The target, a pentapeptide repeat-containing protein from Cyanophyceae, or possibly one domain of it: MSGKDFSRANLGGVDLSQADLSGANLSQADLWGANLSQANLAEANLTGADLLGANLIGADLTKATLSGANLHGAQLKDAKLTGVDLNDVDLSNTFISGAIMPDGTLHH

The starting design, an 84-residue minibinder: SEEEMEEELSILRKIFRNLNLIVVDIMLEIYDALKEEVEKEGGENVEEKIEEVEDFVLYIKNKIISPLRKIHKELIELIIEAHQ

Predicted starting complex, target first:
Amino acid sequence: MSGKDFSRANLGGVDLSQADLSGANLSQADLWGANLSQANLAEANLTGADLLGANLIGADLTKATLSGANLHGAQLKDAKLTGVDLNDVDLSNTFISGAIMPDGTLHH
Amino acid sequence: SEEEMEEELSILRKIFRNLNLIVVDIMLEIYDALKEEVEKEGGENVEEKIEEVEDFVLYIKNKIISPLRKIHKELIELIIEAHQ
Repeated sequence: MSGKDFSRANLGGVDLSQADLSGANLSQADLWGANLSQANLAEANLTGADLLGANLIGADLTKATLSGANLHGAQLKDAKLTGVDLNDVDLSNTFISGAIMPDGTLHH
Repeated sequence: SEEEMEEELSILRKIFRNLNLIVVDIMLEIYDALKEEVEKEGGENVEEKIEEVEDFVLYIKNKIISPLRKIHKELIELIIEAHQ
């Protein structure tokens, strides 16, 4: 699945735990309620993706693009966000304890 | 017909997204209420206790969502079979 084009795909509620999605194009994909726990999303394009309530616990999002993504209720506990630009990403309703933040520091 | 099948699958996706939103919003309200109680109590290890609340809430959310994923998949299969 690495590097594959899933732009605008209907992947709501799909179990993708531990999947290799590195470099995948998931822009504007429906991923609400998906299980992405421990998935490799390094360098993936998640621009505008719908991640409502998605399980991203322990996922590797190193250098992923999250601009415009819907993360309402998303579970980012222990996720790796190294190198991600979070400037236009709303994290106010996310579960993010233990994540490695863009600068490499641990979120409390 | 294929058009009827696709319309039914589209409706099903909307229903299950709405169910996910309802569960998420309920769990966020429970998290906020329990976090507030921990903060009002105060004392040592407030941050640790808040992480325990988060872990509890996420555990419960996933116990609700996992069966919903299975039901969604089964209903997709039934719709497809009904249009064969």

The site lay across the target's loops and was covered by two binder helices. At one end, the target's W32 was surrounded by F16, R17 and N20 from helix 1 and the binder's own H72 from helix 2. At the other, the target's F95 met binder residues L28, Y31, E54, V57 and L58. The target's D50 and K77 formed salt bridges with the binder's R17 and D55, respectively. All structures and binding outcomes here were computed, and none was measured. Each variant was made from the working design, the best up to that point, and compared with it.

Bearing the N20F and E47R substitutions, the binder was predicted to bind more strongly. In helix 1, N20 had rested on the target's W32 alone, whereas F20 also covered target residues G13 and G33. Glycines leave backbone exposed, which plausibly suited a flat ring. In helix 2, R47 reached the target's H108, where E47 had found no lasting partner. The binder's R13 also gained contact with the target's W32. The credit could not be divided, and both substitutions entered the working design.

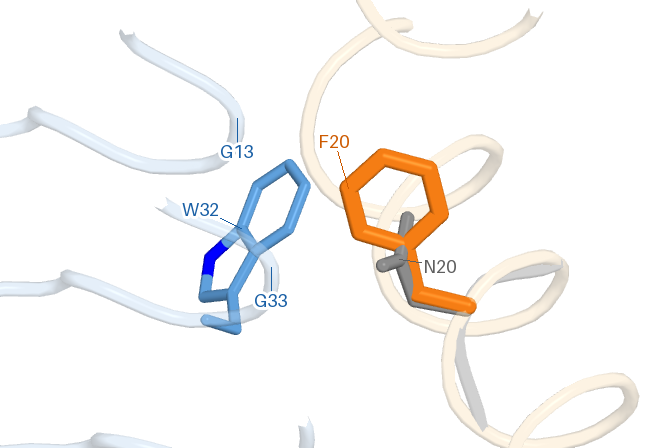
N20F beside target residues G13, W32 and G33, with the old side chain gray, the new one orange and the target's residues blue. The close-ups each come from a single predicted structure, whose polar contacts are dashed; the description keeps to bonds found in a majority of the models.

The computed verdict on R13N with Y31L, both in helix 1, was much weaker binding. R13 had lain against the target's N10 and W32, but the shorter asparagine only grazed W32. L31 still met the target's F95, as tyrosine had. Lost reach at position 13 was a likely cause, although the smaller side chain at 31 may have contributed.

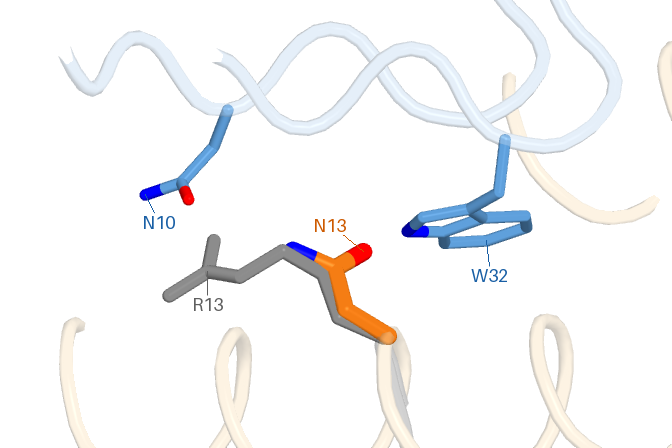
R13N with target residues N10 and W32.

For D25L with L58T, predicted binding was far lower. D25 in helix 1 had hydrogen-bonded to the target's H72, which leucine cannot do. L58 in helix 2 had spanned the target's Q75, K77 and F95, while threonine kept only Q75, adding a hydrogen bond to it. That bond apparently did not make up for the combined losses.

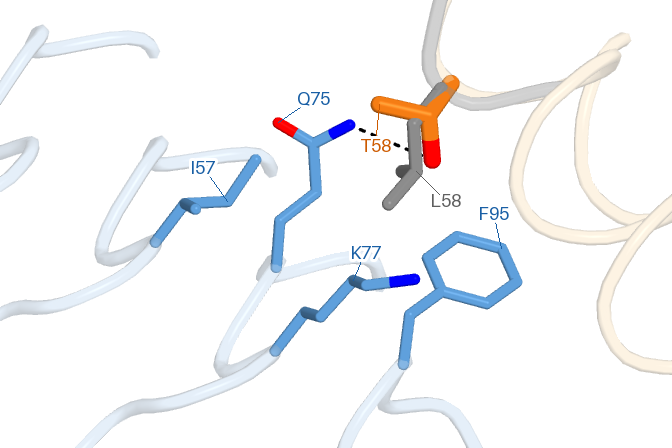
L58T with target residues I57, Q75, K77 and F95.

When F16W and F20S were applied to helix 1, modelled binding fell sharply. W16 kept phenylalanine's contact with the target's W32, hydrogen-bonded to its backbone and reached target residues G12 and G13. However, S20 scarcely met the patch that F20 had covered, and the binder's H72 lost contact with the target's W32. Losing the ring at 20 may have outweighed any gain at 16.

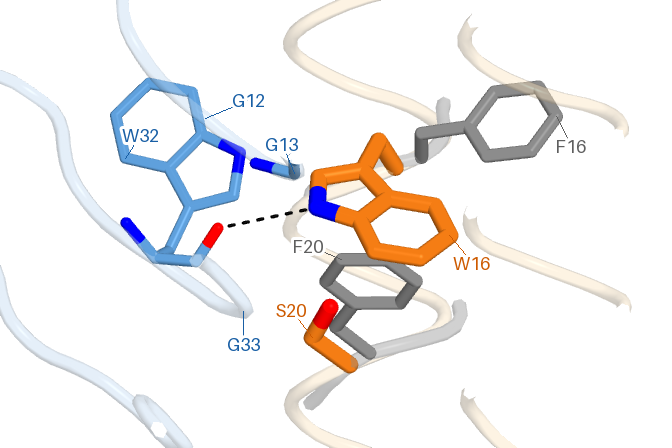
F16W and F20S with target residues G12, G13, W32 and G33.

With D55E, the binder ranked alongside the working design in predicted binding. This helix 2 residue kept its salt bridge to the target's K77, and the longer glutamate also lay against that lysine. Either acid seemed adequate, and D55 was retained.

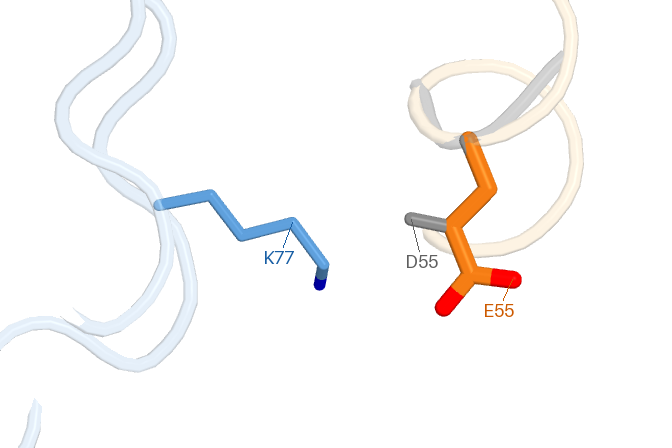
D55E with target residue K77.

The modelling suggested that R47E and E54K, both in helix 2, hindered recognition of the target. Returning to glutamate at 47 gave up the contact with the target's H108. K54 still hydrogen-bonded to the target's S97, but it lost E54's contact with the target's F95, as did the binder's V57. Lysine also brought positive charge near the target's K77, a possible further cost.

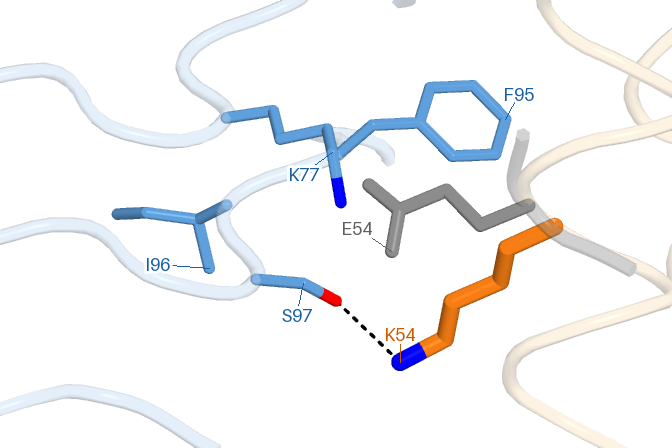
E54K with target residues K77, F95, I96 and S97.

Carrying R13V alone, the binder was expected to bind much less strongly. Valine still touched the target's W32 but no longer reached its N10, and farther away the binder's V57 lost the target's F95. This variant isolated position 13 and showed that a short hydrophobic side chain could not replace arginine in the prediction. Reach may have mattered, as may valine's lower preference for helices.

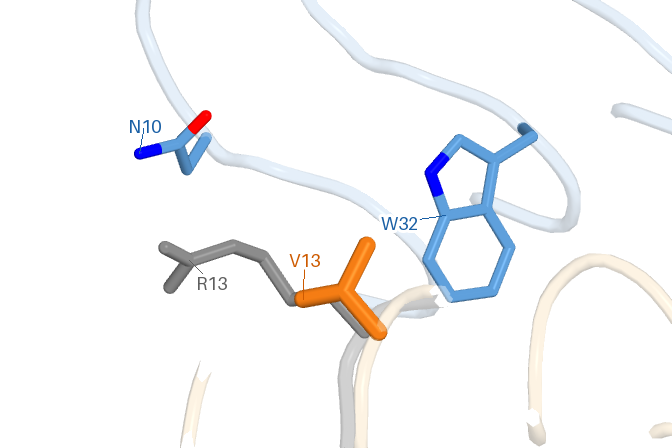
R13V with target residues N10 and W32.

For R13Q with L21W, the computed verdict was a large loss of binding. Glutamine kept the target's W32 and hydrogen-bonded to its D30, but missed its N10. In helix 1, W21 retained leucine's contact with the target's L52 and added the target's H72. Meanwhile, the binder's F20 lost the target's G13. Since replacing R13 had already been costly by itself, tryptophan could not be judged separately.

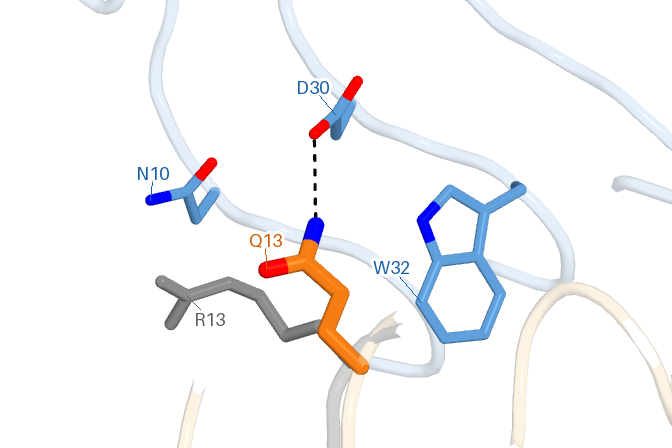
R13Q with target residues N10, D30 and W32.

For R13I with R69V, predicted binding was far lower. Isoleucine lost the target's N10 and only brushed its W32. In helix 2, R69 had lain on the target's G13 and N35 and hydrogen-bonded to the backbone of its G33, whereas valine kept only G13. Both substitutions removed a long hydrogen-bond donor, probably loosening this end of the site.

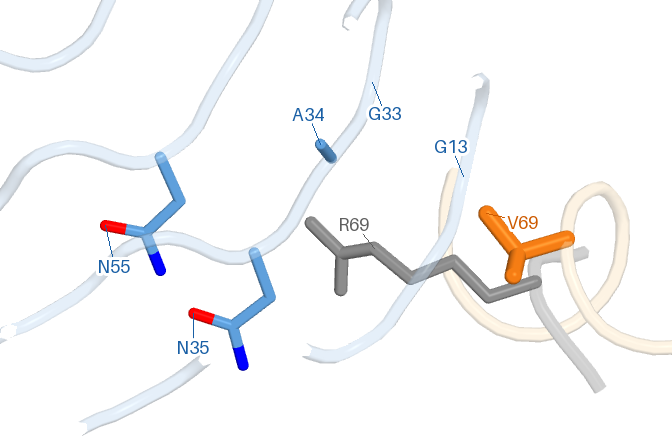
R69V with target residues G13, G33, A34, N35 and N55.

When L21H was applied, modelled binding stayed about level. Histidine lay against the target's L52 as leucine had, and the binder's L28 picked up the target's H72. Position 21 thus seemed to tolerate a more polar side chain of similar size. The working design kept L21.

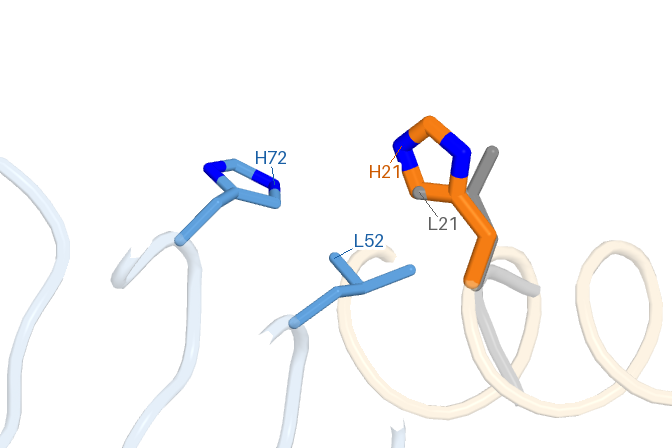
L21H with target residues L52 and H72.

With R17M and V57Y, the binder ranked far below the working design in predicted binding. R17 in helix 1 had formed a salt bridge with the target's D50 while lying on its W32 and L52, and V57 in helix 2 had touched the target's F95. The variant could not be placed reliably, so its contacts were unknown. Methionine's lack of charge and tyrosine's bulk were both possible causes.

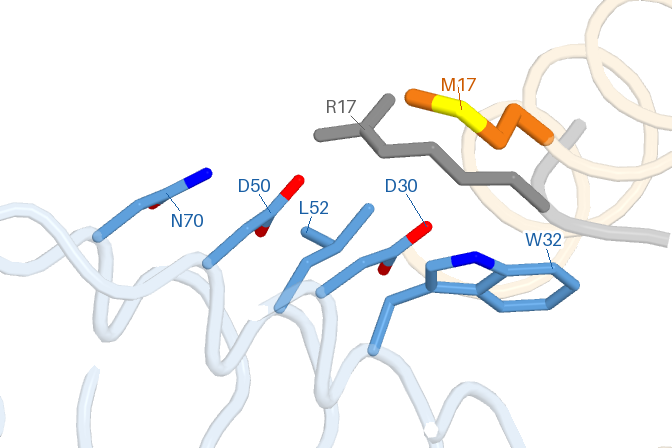
R17M with target residues D30, W32, D50, L52 and N70.

The modelling suggested that D55S with L58P greatly hindered recognition. Serine lost the salt bridge to the target's K77. Proline gave up leucine's contacts with the target's K77 and F95, and hardly reached its Q75. Proline also tends to disrupt helices, which might explain the distant changes: the binder's R13 and F16 both left the target's W32, and its F20 shifted toward the target's L52 and G53.

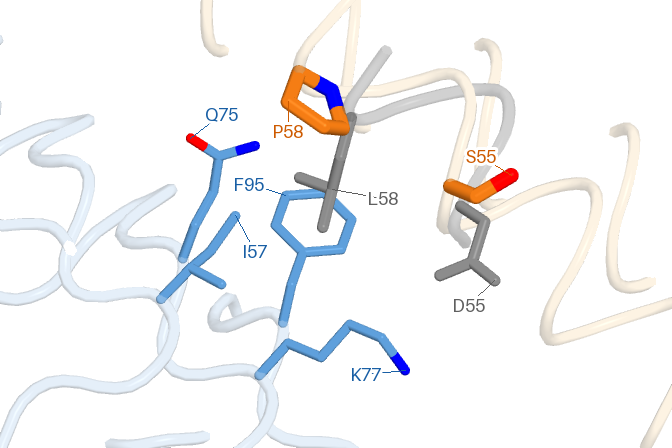
L58P and D55S with target residues I57, Q75, K77 and F95.

Bearing F20N and D25N, the binder was predicted to bind less strongly. N25 preserved the hydrogen bond to the target's H72, though without aspartate's charge. N20 bonded to the backbone of the target's L52 but no longer covered its G13, W32 and G33. This again pointed toward a ring at 20, although that position was never changed alone.

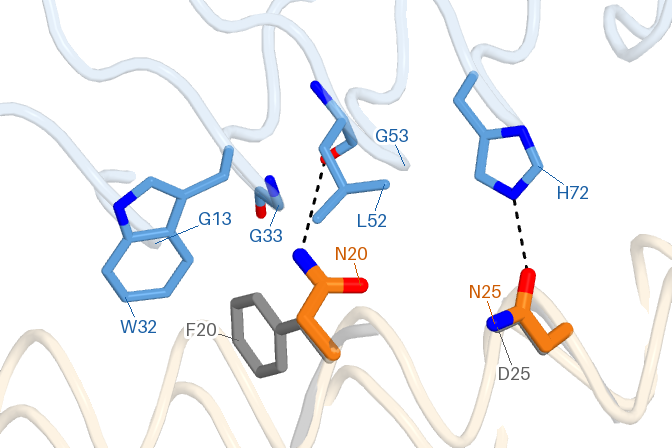
F20N and D25N with target residues G13, W32, G33, L52, G53 and H72.

The computed verdict on V24A with M27G, both in helix 1, was improved binding. V24 had rested on the target's H72, whereas alanine only skimmed its G53 and G73. M27 had lacked a stable partner, and glycine came just within reach of the target's F95. Elsewhere, the binder's L28 gained the target's H72 and its E54 bonded to the backbone of the target's I96, while its K61 lost a backbone bond to the target's G53. Smaller side chains may have let the helices settle differently, although the contacts did not establish this. Both substitutions were carried forward.

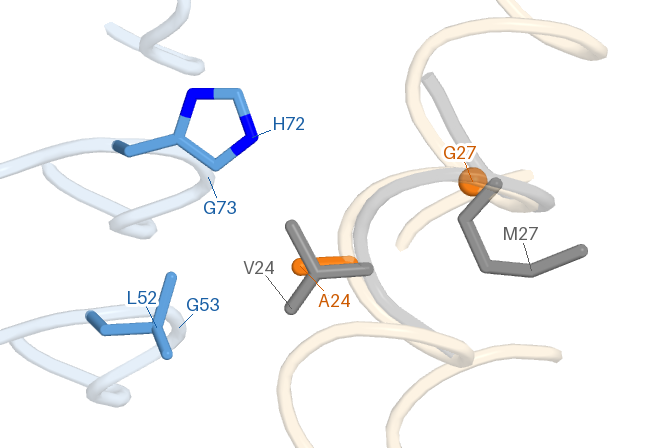
V24A and M27G with target residues L52, G53, H72 and G73.

For R17I alone, predicted binding was far lower, and no trustworthy bound arrangement emerged. Arginine had paired with the target's D50 and lain against its W32 and L52. Isoleucine, like methionine earlier, offered a nonpolar surface but no positive charge, suggesting that the salt bridge helped to position the binder.

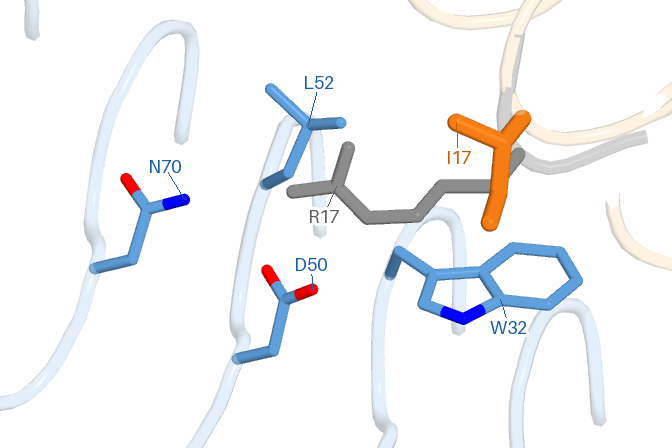
R17I laid onto the earlier design's pose, with target residues W32, D50, L52 and N70.

When K61M was applied to helix 2, modelled binding went up. In the working design, K61 had touched the target's F95 and hydrogen-bonded to the backbone of its G73. Methionine lost the bond and kept the F95 contact. A charged amine is costly to shield from water, so a neutral chain of similar length may have suited this spot better. The substitution was kept.

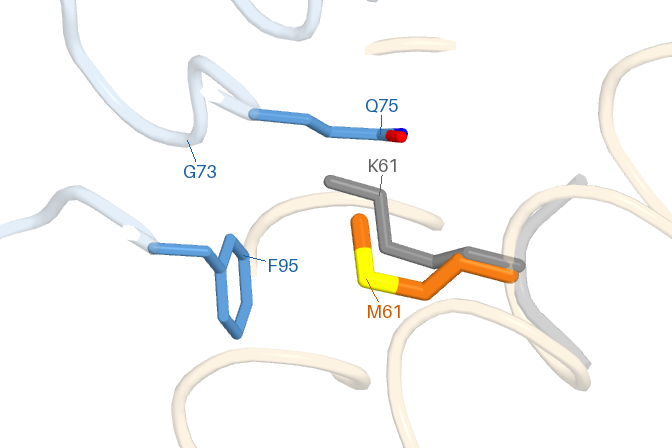
K61M with target residues G73, Q75 and F95.

The best design overall combined N20F, V24A, M27G, E47R and K61M. It was predicted to bind far better than the starting design, with a confidently modelled interface.

Its sequence: SEEEMEEELSILRKIFRNLFLIVADIGLEIYDALKEEVEKEGGENVREKIEEVEDFVLYIMNKIISPLRKIHKELIELIIEAHQ

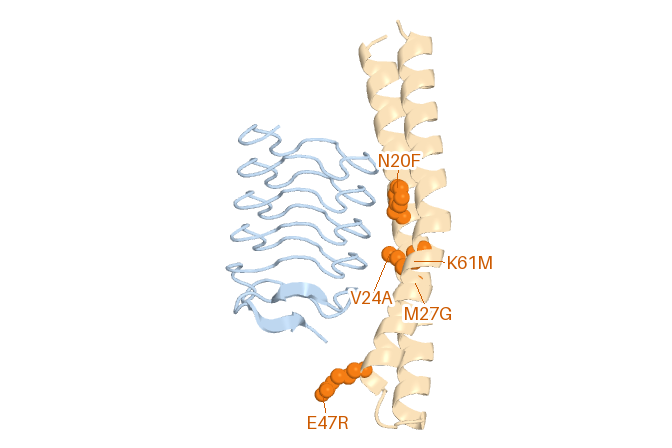
The final complex, with the target pale blue, the binder pale orange and the side chains that differ from the start as orange spheres.

Taken together, the predictions favored a binder that covered both of the target's aromatic landmarks, W32 and F95. Around W32, the clearest requirements were the binder's R13, reaching the target's N10, and R17, pairing with the target's D50. Phenylalanine at binder position 20 appeared to suit the glycine-rich surface there, with F16, R69 and the binder's H72 completing the cover. Around the target's F95, the favored arrangement was largely nonpolar, using binder residues L28, Y31, V57, L58 and M61, of which only methionine's benefit was isolated.

The favored design also kept polar partners: binder D25 for the target's H72, E54 for its S97, N62 for its Q75, and an acid at 55 for its K77, where either length served. Small residues at binder positions 24 and 27 were favored as a pair, as was R47 together with F20, while position 21 accepted leucine or histidine. The predictions argued against replacing the arginine at 13 or 17 and, less directly, against small polar residues at 20, threonine or proline at 58, and valine at 69. A new hydrogen bond was no assurance of a better prediction when it came with lost packing.